Q: The feature that stands out on this helical surface of the DUF2383 domain-containing protein from Pseudomonas is a glutamate that several binder side chains reach at once. Which one is it, and what surrounds it? The target chain is: MNAPQTLYRISHPLRISRYGAHISLSTAARIDVIDALTQTLRTTVSIQAQLECIEKKLHNVSFRPVQQMFCRLARANANYTRFLVTGIADLGGYTQAEGLYSLSGATETQCFADCLADICRGMRQLQVADAMLREFRECAIANKDPASKRLFEECTRRNAQFLSLIKNNLSHE
The binder is a nanobody, numbered sequentially along the chain shown, and the starting parent sequence is: QVQLVESGGGLVQAEGSLRLSCLVSGDATVNHPMGWYRQAPGKQREFVARINSFGSTHYADSVRGRFTISKDNSKKTLYLQMGSLQPEDTAVYYCRLFADGVYWGQGTQVTVSS

Co-folded model of the target and the binder:
């Protein structure tokens, strides 16, 4: 069984989650959820880099209404990223911001179309995250665990809201 | 294209053992979260076991201590070792993969007789 060392450091539950003071998840279940949230976090960091790259390209050509749209999308994505970082920390995991942003590097040389293609790939990854989060919610319901249910409902809600915002503002075709 | 193919199902007597296999074919790797699910006649499909991308495992309460999920990355195969089988474990067992999409296998029948 191979797990990253950061997940092996899931500490004693000295932290009280804002979604429940007594989350009853086992250590294995917490690692499982942290893994899913961490993969989602990496996806949102990649999307942020692409949105910022597009925003920078549009600044140079003065397409202000479209630039403002991408700025709004980047702000919404940043809010979702902060939610994920906090959620991981509340479960006893941790993230290193420098490491996550290095995973998104080298986007400055991409053309506009490549940035959009990468955002679309990220959107497909967020759809996979939605399926996993819904499964975690169903497990929490079956286990009569209202604190975990609330956490996964909030995760699902934020993920779906962001997906909808991107879809409504970007053409996929 | 990604396909999941389950095998190893069959008829077994109570207290017996079976090992299910799920071969991942196509362009996907097994470095993604995977799991086993089951559906008994007239019931909803239910979670059995999951292995995450780091190799940590999680089990439904009804199978904890009796079932073991594992995978072999070199063979692109997910396993479910089932021990101390009971008639209540009778179901179609499905493999699931969370990769560039959500994939299901076709299922393999497990029947436990008393």

A: It is the target's E135. In the starting model, the binder's R50 (CDR2) and R96 (CDR3) both form salt bridges with it, and Y37 (framework) hydrogen-bonds to it. R50 also pairs with the target's D32. Around this acidic centre lie greasier spots: F98 (CDR3) packs against V128, A131 and M132, P33 (CDR1) meets M132, and V102 (CDR3) meets V128. At the other edge, S53 and F54 (CDR2) sit by D35, and H58 lies against A29. These structures and the rankings below are all computed; no laboratory measurement of binding supports them.

Q: Take a variant with three CDR2 mutations: R50E, G55A and T57Y. How does it compare with the parent sequence?

A: It is predicted to diminish binding greatly, so the parent sequence stays. R50 bridges D32 and E135 in the parent, while G55 has no steady contact and T57 only grazes the target's A28. The variant gives no dependable modelled interface. A likely reason is charge: E50 would set a negative group against two acidic residues.

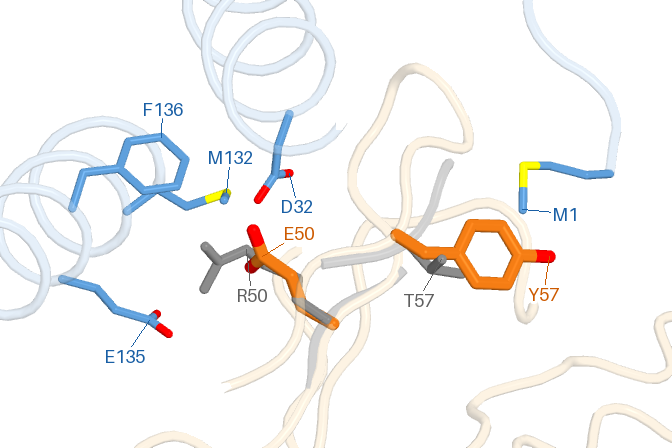
R50E and T57Y (orange) laid over the earlier side chains (gray) in the parent's pose, with the target's M1, D32, M132, E135 and F136 in blue. The close-ups each come from a single predicted structure, whose polar contacts are dashed; only those that persist from model to model count as bonds in the text.

Q: What about S53E, F54W and S56E, also in CDR2?

A: Predicted affinity is far lower, and the parent sequence is kept. S53 hydrogen-bonds to D35, F54 packs against L7 and D35, and S56 lightly touches I31. None of these contacts can be read reliably in the variant. E53 probably suffers from repulsion by D35, though the three mutations cannot be separated.

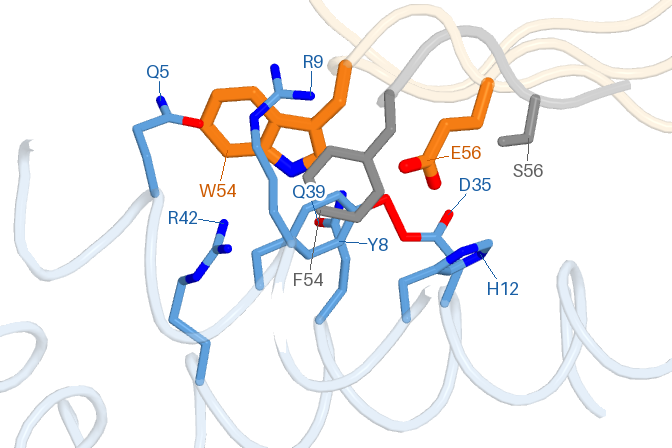
F54W and S56E, with the target's Q5, Y8, R9, H12, D35, Q39 and R42.

Q: Next, P33M in CDR1 with S53V and S56T in CDR2. These swaps add no charge. Does that matter?

A: The variant still underperforms badly in silico, and the parent sequence stands. P33 rests on M132 and S53 bonds to D35 in the parent, but the variant's placement is too uncertain to show what replaces them. The contacts do not reveal which mutation does the harm.

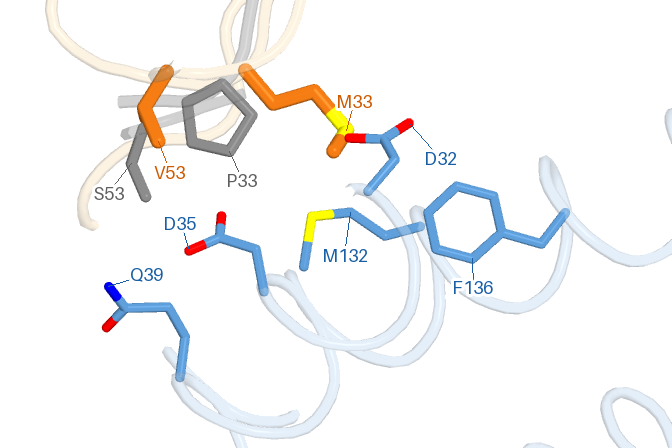
P33M and S53V, with the target's D32, D35, Q39, M132 and F136.

Q: Now F54Y and H58Q in CDR2, with G101N in CDR3?

A: This variant is superior by the score, by a plain margin, and all three mutations carry forward into the new parent sequence. The contacts do not explain why. Y54 keeps its packing on D35 but loses L7, Q58 still lies on A29 as H58 did, and N101 brushes V128 just as G101 did. The neighbouring S53 even gives up its hydrogen bond to D35.

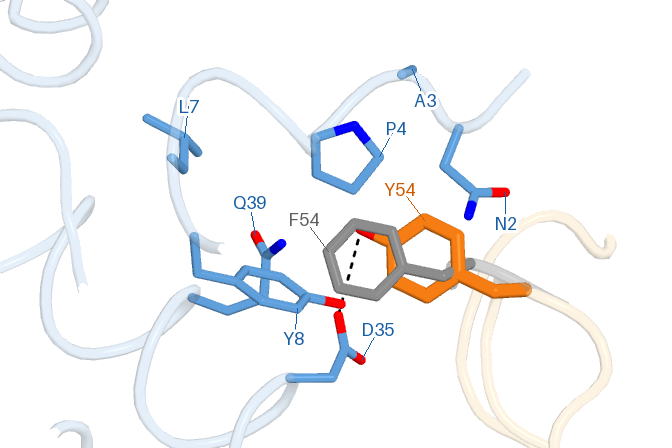
F54Y, with the target's N2, A3, P4, L7, Y8, D35 and Q39.

Q: On that new parent, try A28I in CDR1 with S53P and S56I in CDR2. What happens?

A: The modelled interaction gets much stronger, and these three mutations are carried forward too. In the parent, the S56 side chain hydrogen-bonds to the backbone of the target's A28; I56 instead packs on A28 and I31. A greasy side chain plausibly suits that nonpolar pair better. The binder's own residue 28 makes no steady contact before or after, and P53 loses only S53's slight touch on D35. Elsewhere, Q58 gains a hydrogen bond to D32 and packing on C139, while Y59 gains a backbone hydrogen bond to N143. No single mutation can claim the gain.

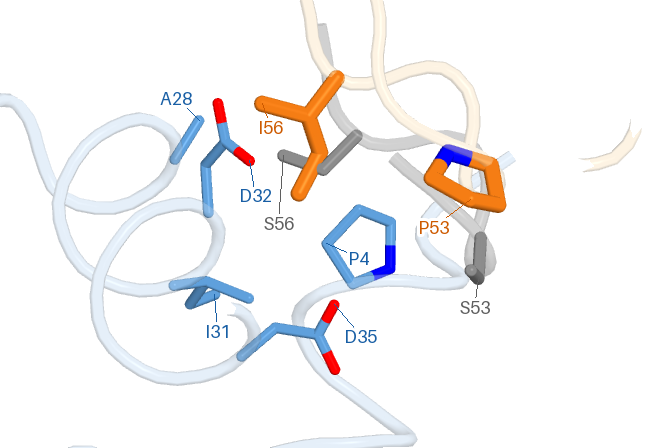
S56I and S53P, with the target's P4, A28, I31, D32 and D35.

Q: Does the new parent tolerate V30L and H32Y in CDR1 with N101G in CDR3?

A: Not by the predictions: affinity is expected to be far lower, and the parent sequence is unchanged. Residues 30 and 32 lack steady target contacts either way, and G101 grazes V128 as N101 does. The visible losses are elsewhere: Q58's bond to D32 and its packing on C139, and Y59's backbone bond to N143. Why these mutations would disturb those contacts is unclear.

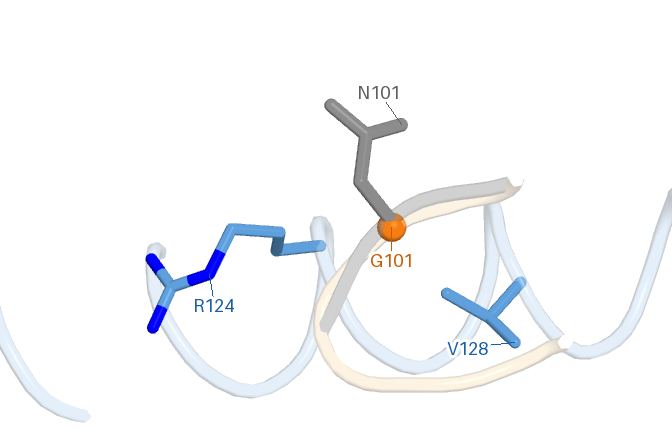
N101G, with the target's R124 and V128.

Q: Suppose R50P and N52G change CDR2 while N101D changes CDR3?

A: The variant is far inferior by the score, so the parent sequence remains. R50 holds D32 and E135, and N52 both packs on and hydrogen-bonds to D32. The new model is not reliable enough to assign contacts. Proline's lack of positive charge would leave the acidic pair without its partner, a probable contributor.

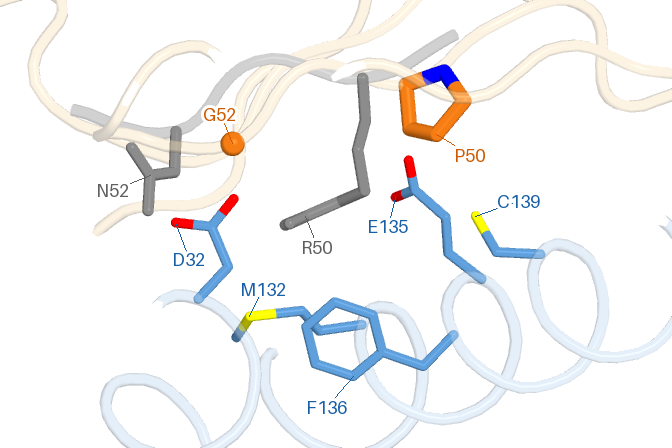
R50P and N52G, with the target's D32, M132, E135, F136 and C139.

Q: How about P33L in CDR1 with A99D and N101W in CDR3?

A: It is predicted to weaken binding severely, and the parent sequence is retained. P33 packs on M132, while A99 and N101 both skim V128; the variant offers no trustworthy replacement for these contacts. A charged D99 beside nonpolar V128 may be unfavourable, but the other two changes could matter as much.

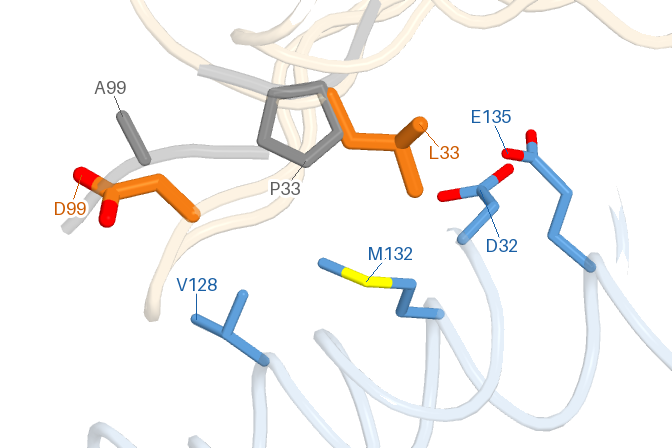
P33L and A99D laid onto the parent's pose, with the target's D32, V128, M132 and E135.

Q: R96K keeps a positive charge. What if it comes with Y59L in CDR2 and A99S in CDR3?

A: Even so, the modelled interaction gets much weaker, and the parent sequence holds. R96 forms a salt bridge with E135, Y59 uses its backbone to bond N143, and A99 lies close to V128. The variant's interface is unresolved. Since lysine keeps the charge, simple charge loss cannot be the explanation, and the contacts supply no other.

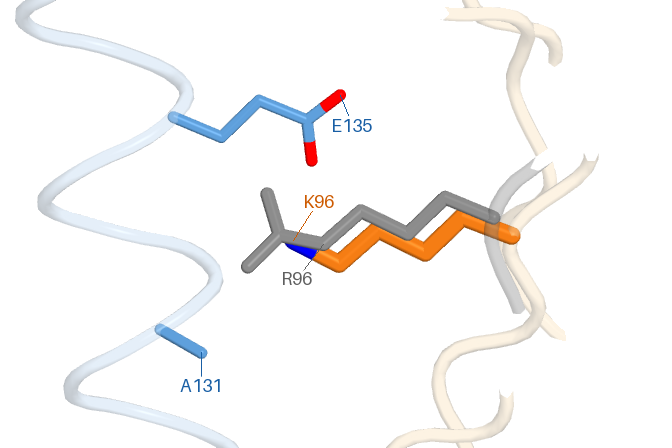
R96K, with the target's A131 and E135.

Q: What do R50L in CDR2, F98M and D100E in CDR3 do together?

A: They underperform by a wide margin in silico, leaving the parent sequence in place. R50 serves D32 and E135; F98 packs on V128, A131, M132 and E135; D100 slightly touches V128. No convincing arrangement emerges for the variant. L50 is nonpolar and cannot answer the acidic pair, which probably hurts.

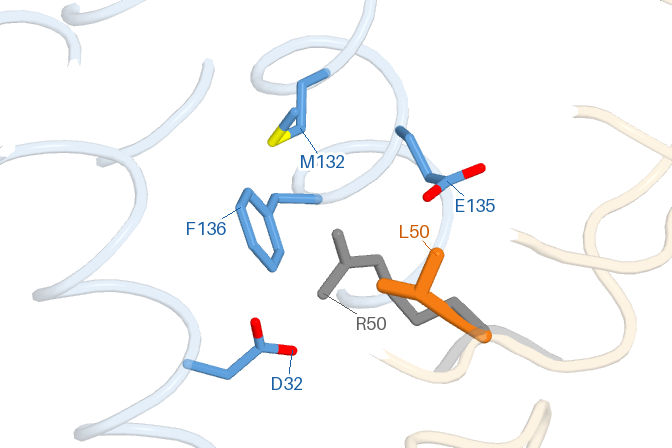
R50L laid onto the parent's pose, with the target's D32, M132, E135 and F136.

Q: And R50V with F98Q and V102I?

A: Predicted affinity again drops sharply, and the parent sequence is not replaced. Besides the roles of R50 and F98, V102 packs on V128 in the parent. None of the three contacts can be confirmed in the variant. Q98 would place a polar side chain among V128, A131 and M132, a plausible mismatch alongside the lost charge at position 50.

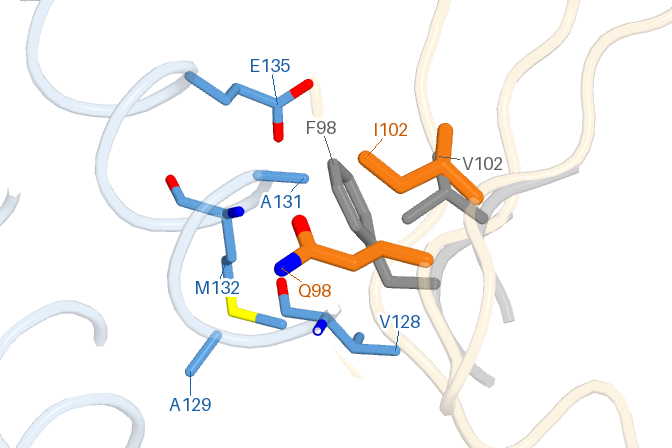
F98Q and V102I laid onto the parent's pose, with the target's V128, A129, A131, M132 and E135.

Q: Consider a gentler CDR3 set: R96K, F98Y and V102A.

A: It is predicted to diminish binding greatly all the same, so the parent sequence persists. R96 bridges E135, F98 covers the V128, A131 and M132 patch, and V102 touches V128; the model gives no firm successor to any of them. The hydroxyl of Y98 may fit poorly in nonpolar surroundings, but the mutations are not isolated.

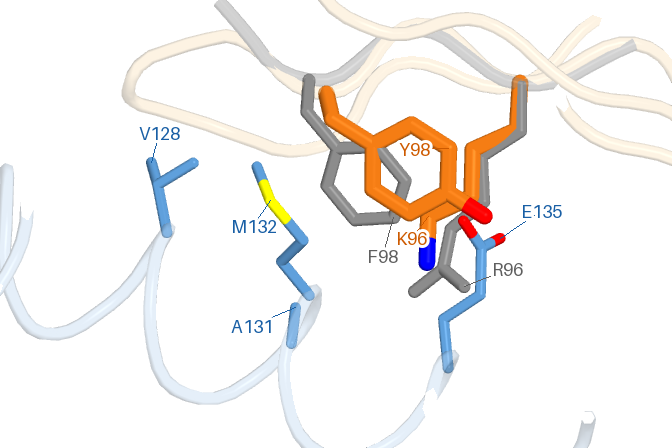
F98Y and R96K laid onto the parent's pose, with the target's V128, A131, M132 and E135.

Q: What of R50H, N52K and Q58W, all in CDR2?

A: This variant is much inferior by the score, and the parent sequence stays. All three parent residues engage D32: R50 by a salt bridge, N52 and Q58 by hydrogen bonds. Q58 also packs on A29 and C139. The variant's contacts cannot be stated with confidence. Histidine is usually less positively charged than arginine, so H50 may answer the acids more weakly.

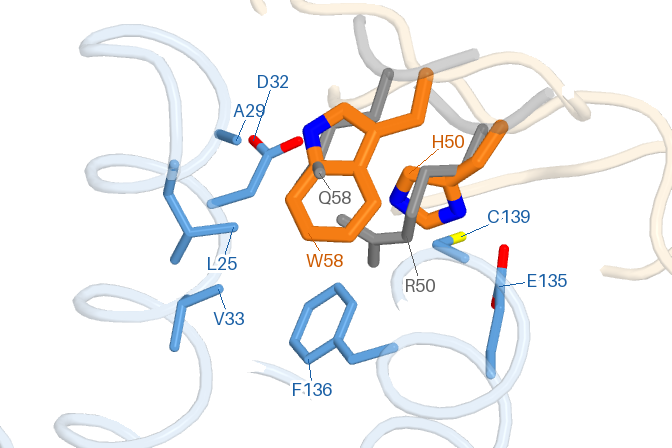
Q58W and R50H, with the target's L25, A29, D32, V33, E135, F136 and C139.

Q: Would large aromatic side chains help, with R50W, D100W and V102F?

A: The predictions say no: the modelled interaction is far weaker, and the parent sequence is kept. R50's salt bridges and V102's packing on V128 have no reliable counterpart in the variant, nor does D100's faint touch on V128. W50 carries no charge for D32 and E135, a likely part of the problem.

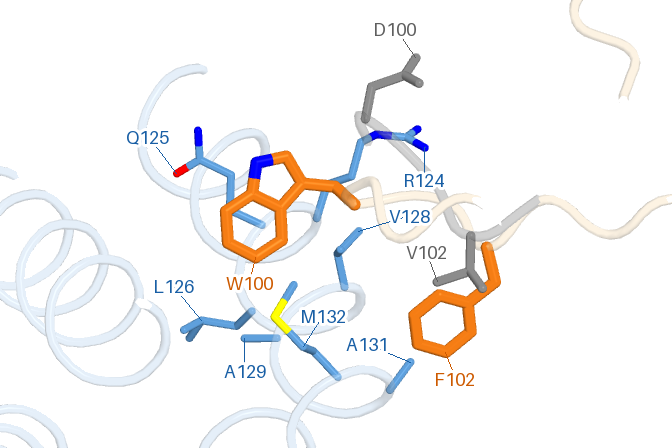
D100W and V102F laid onto the parent's pose, with the target's R124, Q125, L126, V128, A129, A131 and M132.

Q: And I56T with Q58N in CDR2 and V102A in CDR3?

A: Binding is predicted to fall sharply, so the parent sequence is still preferred. I56 packs on A28 and I31, Q58 reaches A29, C139 and D32, and V102 packs on V128; the variant shows no settled version of these contacts. T56 is smaller and more polar than isoleucine, which may suit A28 and I31 less well.

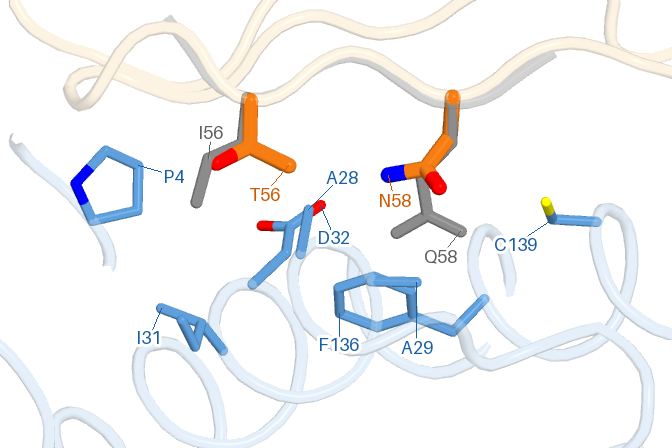
Q58N and I56T laid onto the parent's pose, with the target's P4, A28, A29, I31, D32, F136 and C139.

Q: Which sequence ends up best?

A: The parent carrying F54Y, H58Q, G101N, A28I, S53P and S56I. It is predicted to be far superior to the start, with moderate confidence in its modelled interface. The final sequence is: QVQLVESGGGLVQAEGSLRLSCLVSGDITVNHPMGWYRQAPGKQREFVARINPYGITQYADSVRGRFTISKDNSKKTLYLQMGSLQPEDTAVYYCRLFADNVYWGQGTQVTVSS

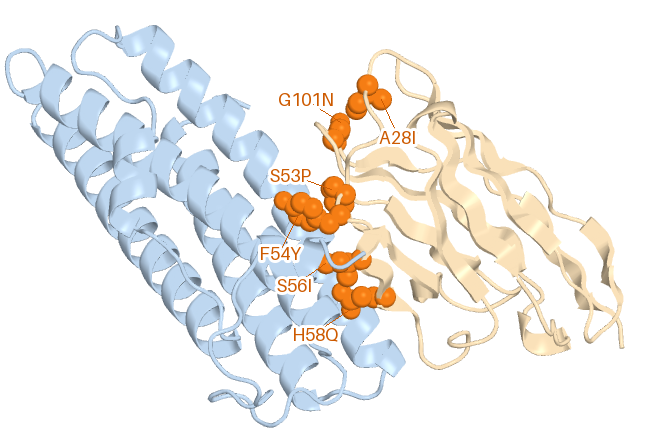
The whole final complex, target pale blue and binder pale orange, with the side chains that differ from the start as orange spheres.

Q: So what does this target want from a binder?

A: The predictions favor positive charge facing the acidic centre. R50 pairs with D32 and E135, and every replacement tried there (E, P, L, V, H, W) sits in a much weaker variant. R96 also pairs with E135, and even lysine appears only in losing sets. Other mutations were always present, so neither arginine is proven essential.

Beside that centre, the patch of V128, A131 and M132 favors the aromatic, nonpolar F98, with V102 on V128 and P33 on M132. Methionine, glutamine and tyrosine at 98 all fall in losing combinations, as do smaller and larger side chains at 102.

Along CDR2, a greasy residue at 56 looks suited to A28 and I31, while Q58 can combine packing on A29 and C139 with a hydrogen bond to D32. N52 also bonds D32. Proline at 53 and tyrosine at 54 belong to the favored design, though their separate effects are unknown. The clearest thing to avoid is added negative charge facing D32, D35 or E135. It is also prudent not to disturb R50, R96 or F98 without testing each change alone.